Target, an IS200/IS605 family transposase from Mycobacteroides abscessus: MDVRTAGPVVYSLQVQLIFTLKHRRGVFTQELLDRCEQVIGAICRIYGSELREFHGSADHVRLVVHHPPTVAISRLANNIQVISARRLRQEFPEHNLWSPSYFAATCGEPLATMAEYVEQHRRQRPP

Starting binder, a 124-residue nanobody: QVKLEESGGGLVQAGGSLRLSCAASERSSRVFEMAWFRQAPGAEREFVAVIIWVLDIPYYADSVKGRFTISRDNAKVTVYLQMNNLKREDTAVYFCAVKGFRRLRGRRRFEYYWGQGTQVTVSS

Co-folded model of the target and the binder:
Amino acid sequence: MDVRTAGPVVYSLQVQLIFTLKHRRGVFTQELLDRCEQVIGAICRIYGSELREFHGSADHVRLVVHHPPTVAISRLANNIQVISARRLRQEFPEHNLWSPSYFAATCGEPLATMAEYVEQHRRQRPP
Amino acid sequence: QVKLEESGGGLVQAGGSLRLSCAASERSSRVFEMAWFRQAPGAEREFVAVIIWVLDIPYYADSVKGRFTISRDNAKVTVYLQMNNLKREDTAVYFCAVKGFRRLRGRRRFEYYWGQGTQVTVSS
């Protein structure tokens, strides 16, 4: 387990995030996934955090992010979505990217729970 | 191994300017950030400036803010450091560094490589 230090605080805090594509007609290409990873990694860096893992699929991404205790998870997730969507539209103007919802869990959450979230949101996405 | 080639150092009078360049032998898609550090004789290596590559966002040490500007050329995988209003305390060997990453089994692994350094000397 990786630990970090911020003044007198020693921490090891990781969050898993799942973001899904907003529209059913949207599908990730490998090129878009590669750029998503680069941009999201940089956003995490700006927020004092580190993107540890990035797992892309056709219609969602799963992130493992190591973060300091002072970073609110909702703010981190929202900033990742807003900034990455804005930046990537410069290169991929037809993509609006993210559904406004997201899944967040501590590390160790069962894969079945994450799969249920993804499947439910696939069915609920607008065309 | 990533190779870094620094250039642009030299002797300059106080108040003068220099521009450093550093080209990396790496694909731009593998560069996470590039940075400049410096080391004066008898001192530890200290941070000067960094650019977060894909977002093109710079950060500076307090001692150089407003005088130095870091920039990049993505196509050449080259970072620059424009140093204005140079002071005697800026005299040092300046090192270019690149932080790259590779993915192994979904995990991001960072690798950091250093250049050989270029001397900057500011005369009074």

The site combined a helical surface, including target Glu37, Gln38, Val39, Gly41, Ala42, Arg45 and Arg87, with a strand running from target Glu50 to His55. The binder's CDR1 and CDR2 loops lay against the helical surface, while CDR3 reached target Glu37 and the strand. All structures and effects described here came from a predictive model rather than measurement, and real binding may differ.

Each variant was compared with the reference, the best design up to that point. Numbering is sequential along each chain, not by an antibody scheme, and residues belong to the binder unless assigned to the target.

## Leu55 to Ala and Phe101 to Tyr

The binder bearing Leu55 to Ala and Phe101 to Tyr was predicted to hold the target far less well than the starting design. Leu55 in CDR2 had rested against target Ala42 and Arg87, whereas Phe101 in CDR3 only grazed target Glu37 and Gln38. The variant could not be placed reliably. Alanine may have left a gap, but the two replacements were not separated.

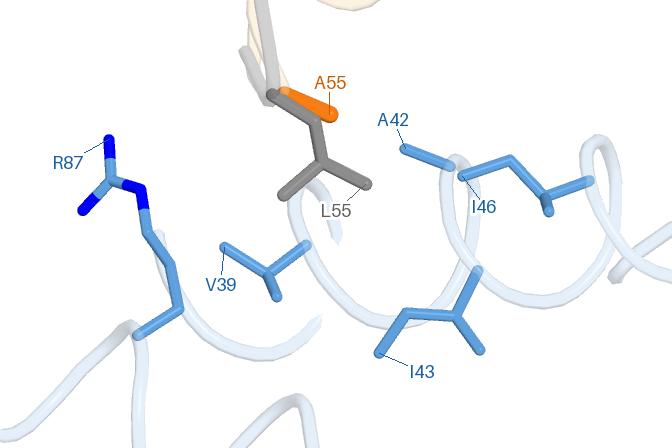
Leu55 to Ala overlaid on the reference pose, with the old side chain gray, the new one orange and target residues, including Ala42 and Arg87, blue. These views use one predicted model apiece and draw its polar contacts as dashes; the text follows the consensus of the predictions, so the two can differ.

## Ser29 to Ala and Gly106 to Asp

Applied to the reference, Ser29 to Ala and Gly106 to Asp strongly disfavored predicted binding. Ser29 in CDR1 had made a backbone hydrogen bond to target Gln38, and Gly106 in CDR3 lay loosely along target Arg52 to His55. No dependable arrangement emerged. Alanine retains the backbone groups, so crowding by aspartate was a plausible cause, although either change could have contributed.

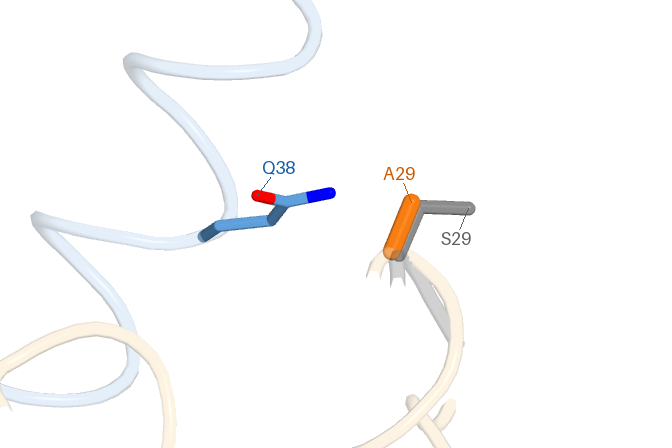
Ser29 to Ala overlaid on the reference pose beside target Gln38.

## Val54 to Ile

Val54 to Ile appeared to have essentially no effect on modelled binding and was not kept. Both side chains at this CDR2 position lay against target Gln38 and Val39, although the variant lacked the backbone hydrogen bond to target Arg87. The surface seemed to accept a slightly larger branched residue without rewarding it.

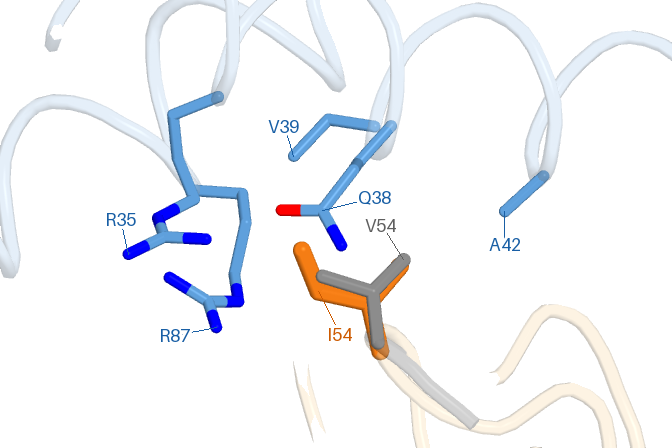
Val54 to Ile with target Gln38, Val39 and Arg87.

## Arg108 to Ile

With Arg108 to Ile, the target was expected to be held more tightly, and this variant became the reference. In CDR3, the arginine had formed a salt bridge with target Glu37 and a hydrogen bond to the backbone of target Leu51. Isoleucine gave up both, but kept the packing against target Leu51 and Arg52 and the backbone pairing with the latter.

It also added packing against target Glu37 and Glu53, while Phe101 settled against target Glu37 and Arg103 against target Phe54. A nonpolar, beta-branched residue, which favors an extended backbone, probably suited this strand edge better than a long, flexible one.

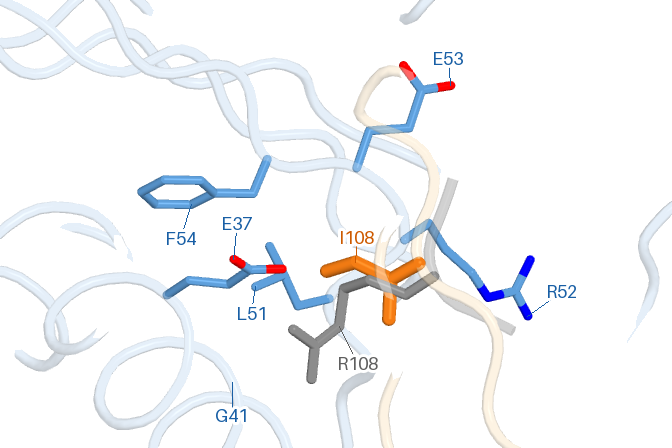
Arg108 to Ile with target Glu37, Leu51, Arg52 and Glu53.

## Glu33 to Leu and Val54 to Thr

When Glu33 to Leu and Val54 to Thr were made together, computed binding was far poorer. Glu33 in CDR1 had formed a salt bridge with target Arg45, and Val54 had contacted target Val39 and bonded through its backbone to target Arg87. The model found no convincing placement. Losing the charge pair or putting a hydroxyl against a nonpolar surface could each have been responsible.

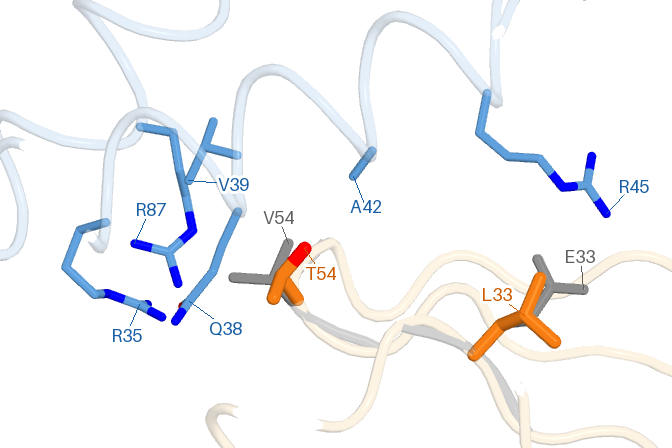
Glu33 to Leu and Val54 to Thr overlaid on the reference pose near target Val39, Arg45 and Arg87.

## Val50 to Glu and Arg105 to Gln

The binder carrying Val50 to Glu and Arg105 to Gln was predicted to bind less well than the reference. In CDR2, Glu50 turned a marginal contact with target Arg45 into a salt bridge, and Lys99 no longer sat near that like charge. Position 105 in CDR3 only brushed target His55 before and after, while Arg103 lost its packing against target Phe54. These contacts did not clearly explain the decline, and the added salt bridge did not prevent it.

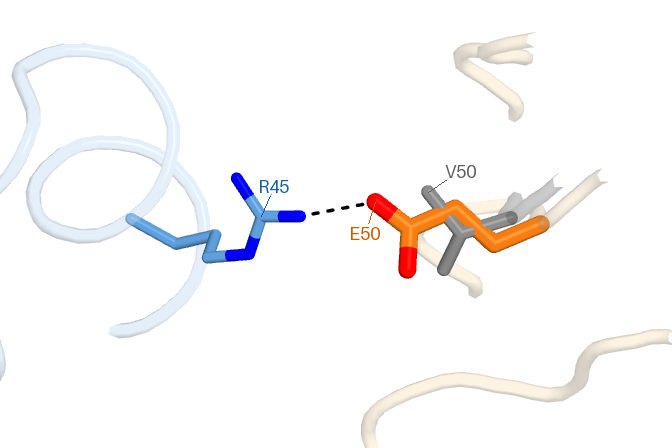
Val50 to Glu with target Arg45.

## Ile108 to Asn

Introduced into the reference, Ile108 to Asn greatly disfavored modelled binding. Asparagine hydrogen-bonded to target Glu37 but lost isoleucine's packing and its backbone pairing with target Arg52. The backbone bond between Gly106 and target Phe54 also disappeared, as did the packing of Arg103 against target Glu37, and Arg107 came near the like charge of target Arg52. A short polar side chain seemed unable to keep CDR3 seated along the strand.

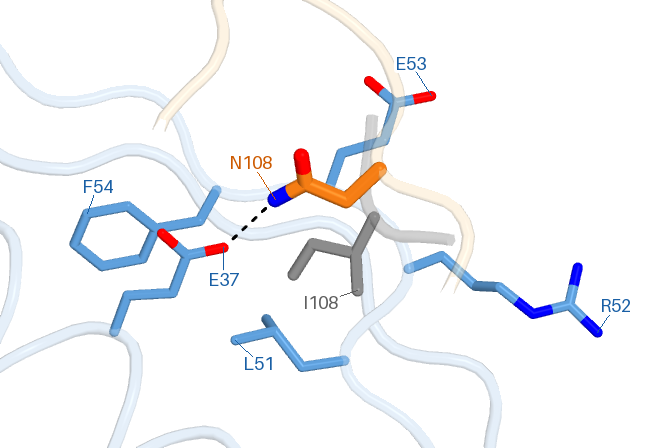
Ile108 to Asn with target Glu37 and Leu51 to Phe54.

## Leu55 to Arg

With Leu55 to Arg, the target was expected to be held much more weakly. Leucine had fitted against target Ala42 and Arg87, and the variant had no reliable binding geometry. Arginine probably brought a positive charge too close to target Arg87, at a spot better suited to nonpolar packing.

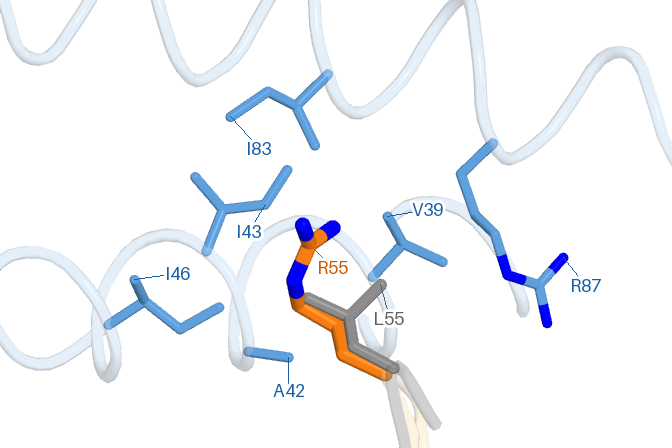
Leu55 to Arg overlaid on the reference pose near target Ala42, Ile43, Ile46 and Arg87.

## Val54 to Ile and Leu55 to Ala

When Val54 to Ile was combined with Leu55 to Ala, predicted binding was far poorer. The original pair had covered target Val39, Ala42 and Arg87, and the variant could not be positioned with confidence. Because Val54 to Ile alone had been neutral, albeit in an earlier reference, the loss of leucine's bulk was the likelier cause.

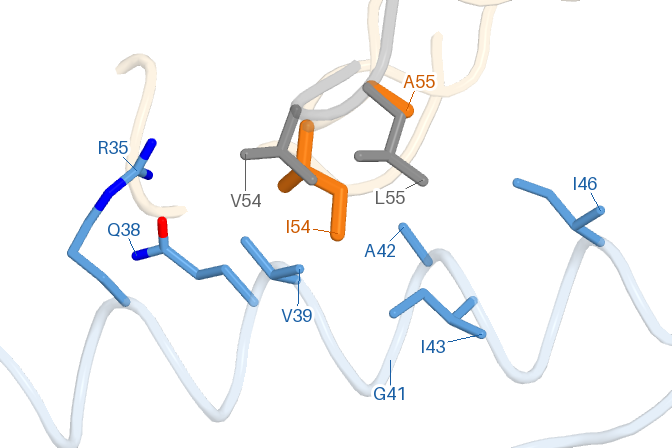
Val54 to Ile and Leu55 to Ala overlaid on the reference pose near target Gln38, Val39 and Ala42.

## Arg103 to Thr and Phe110 to Tyr

The binder bearing Arg103 to Thr and Phe110 to Tyr was predicted to bind better than the reference, and both CDR3 replacements were carried forward. Arg103 had formed salt bridges with target Asp34 and Glu37 and leaned against target Glu37 and Phe54. Threonine engaged only target Glu37, through packing and a hydrogen bond.

Tyr110 preserved the ring's contact with target Glu50 and added a hydrogen bond to the backbone of target Leu51, while Phe101 lost its packing against target Glu37. Well-placed hydroxyl groups may have outweighed the lost charge pairs, but neither replacement could be credited alone.

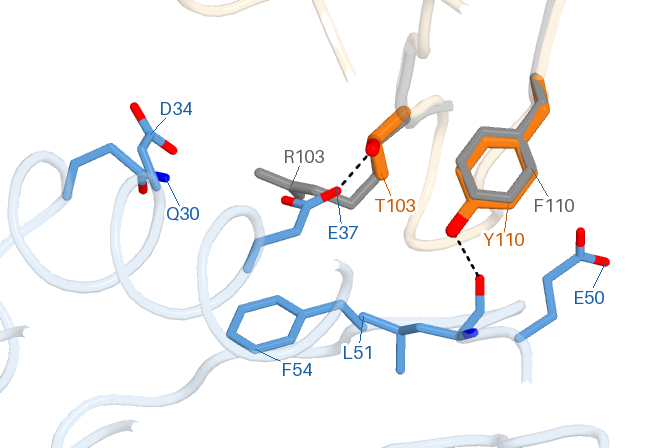
Arg103 to Thr and Phe110 to Tyr with target Asp34, Glu37, Glu50 and Leu51.

## Thr103 to Tyr

Applied to the new reference, Thr103 to Tyr strongly disfavored computed binding. Tyrosine abandoned the hydrogen bond and packing with target Glu37, instead lying against target Phe54 and bonding to its backbone. Both arginine and threonine had engaged target Glu37, which suggested that it was the more valuable partner for this position.

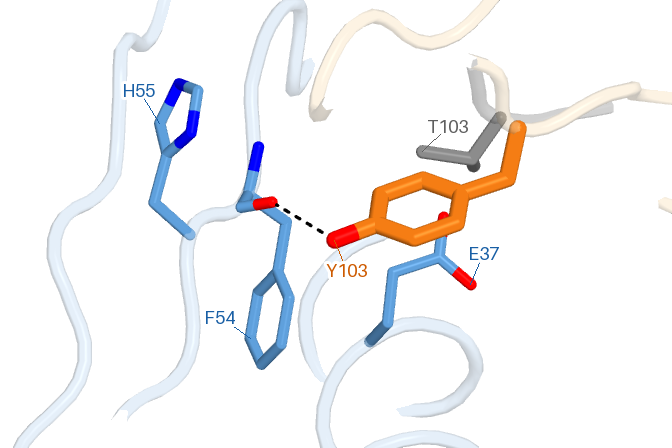
Thr103 to Tyr with target Glu37, Phe54 and His55.

## Ser29 to Thr and Arg107 to Asp

Ser29 to Thr with Arg107 to Asp appeared to impair predicted binding severely. Ser29 had bonded through its backbone to target Gln38, and Arg107 in CDR3 had lain along target Glu53, forming a salt bridge. No trustworthy complex was obtained. Reversing the charge probably turned attraction into repulsion, although a contribution from Thr29 could not be excluded.

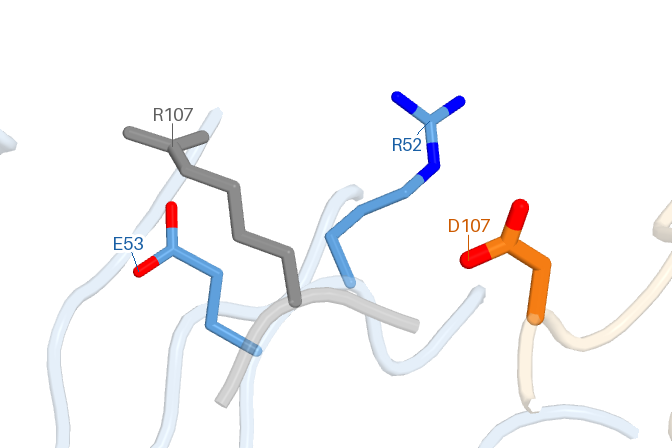
Arg107 to Asp overlaid on the reference pose beside target Arg52 and Glu53.

## Phe32 to Asp and Pro58 to Ala

With Phe32 to Asp and Pro58 to Ala, the target was expected to be held far more weakly. In CDR1, Phe32 had covered target Gly41, Ala42 and Arg45, whereas aspartate scarcely reached the glycine and alanine. Ser29 also lost its bond to target Gln38. New packing of Leu55 against target Ile43 and Ile46, and of Phe101 against target Glu37, did not compensate.

Position 58 in CDR2 made no lasting target contact in either design. Loss of the aromatic ring was therefore the likelier cause, though removing proline might have altered the loop.

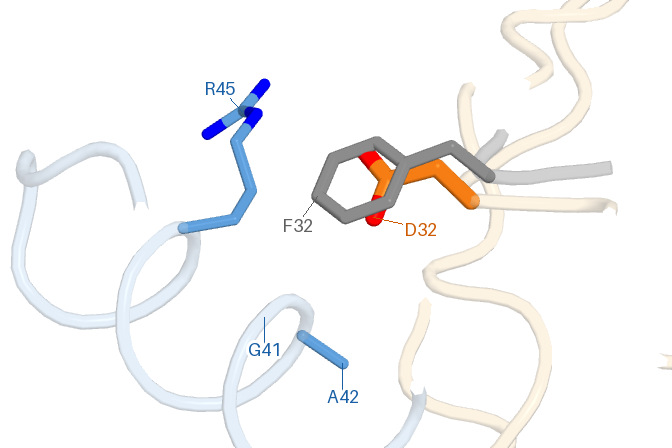
Phe32 to Asp with target Gly41, Ala42 and Arg45.

## Glu33 to Trp

When Glu33 to Trp was made, modelled binding was much poorer. Tryptophan could not reproduce the salt bridge with target Arg45, and the binder's position became uncertain. Aromatic rings can stack against arginine, but here that apparently offered no substitute for a negative charge.

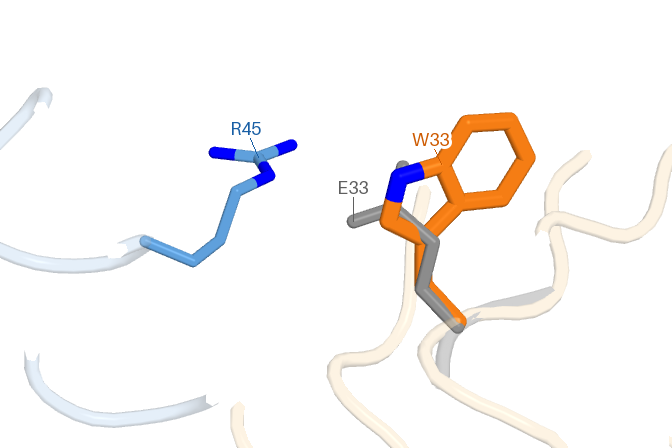
Glu33 to Trp overlaid on the reference pose beside target Arg45.

## Glu33 to Tyr

The binder carrying Glu33 to Tyr was predicted to bind far less well than the reference. The charge partner of target Arg45 was again removed, and no well-defined complex resulted. A smaller ring with a hydroxyl group seemed no more able to stand in for the carboxylate.

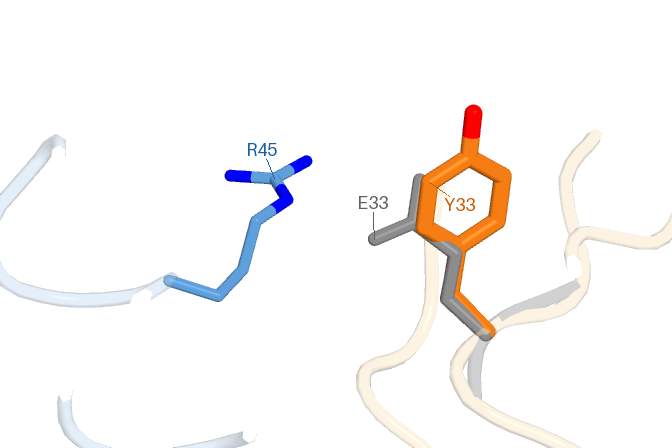
Glu33 to Tyr overlaid on the reference pose beside target Arg45.

## Glu33 to Leu

Applied alone to the reference, Glu33 to Leu strongly disfavored predicted binding. The salt bridge with target Arg45 gave way to a glancing contact. Ile52 also lost its packing against that arginine, and Ile108 against target Glu37. Since leucine is close to glutamate in size, missing charge rather than added bulk best explained the results at this position.

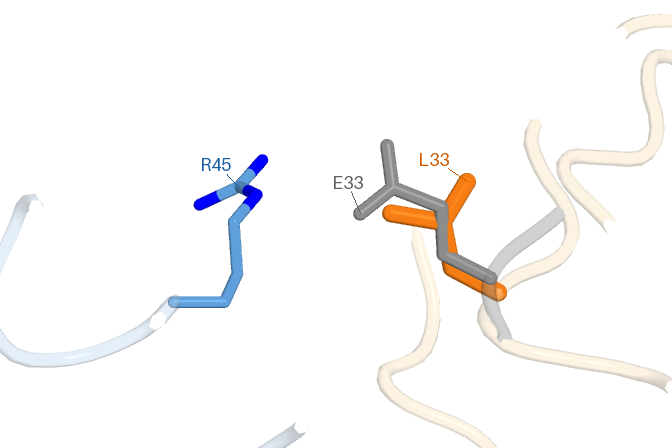
Glu33 to Leu with target Arg45.

## Final design and target preferences

The best design combined Arg103 to Thr, Arg108 to Ile and Phe110 to Tyr. It had a confidently modelled interface and was predicted to bind far better than the starting nanobody.

Final binder: QVKLEESGGGLVQAGGSLRLSCAASERSSRVFEMAWFRQAPGAEREFVAVIIWVLDIPYYADSVKGRFTISRDNAKVTVYLQMNNLKREDTAVYFCAVKGFRTLRGRIRYEYYWGQGTQVTVSS

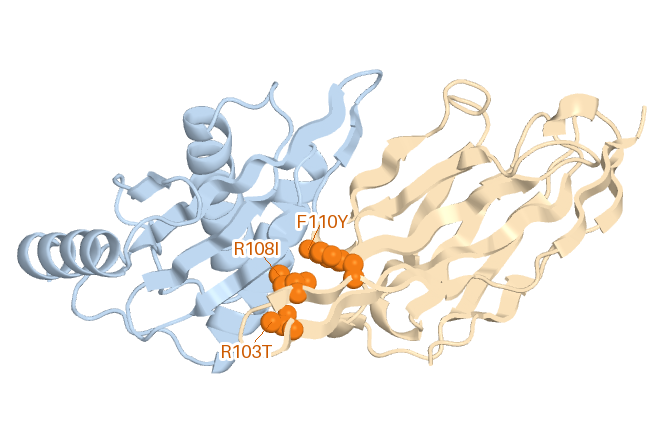
The final complex, with the target pale blue, the binder pale orange and the side chains that differ from the start as orange spheres.

On the helical surface, the predictions favored an acidic residue at binder position 33 opposite target Arg45, leucine at 55 against target Ala42 and Arg87, and probably an aromatic ring at 32 over target Gly41 and Ala42. Position 54 accepted valine or isoleucine.

In CDR3, they favored a branched nonpolar residue at 108, with backbone pairing from Ile108 and Gly106 to the target strand. Thr103 and Tyr110 were favored as a pair, hydrogen-bonding to target Glu37 and Leu51 respectively, and a positive residue at 107 probably suited target Glu53.

The predictions argued against leucine or aromatic residues at 33, arginine and probably alanine at 55, tyrosine at 103 and asparagine at 108. Acidic residues at 32, 50, 106 and 107 also appeared best avoided, although each was tested only alongside another replacement.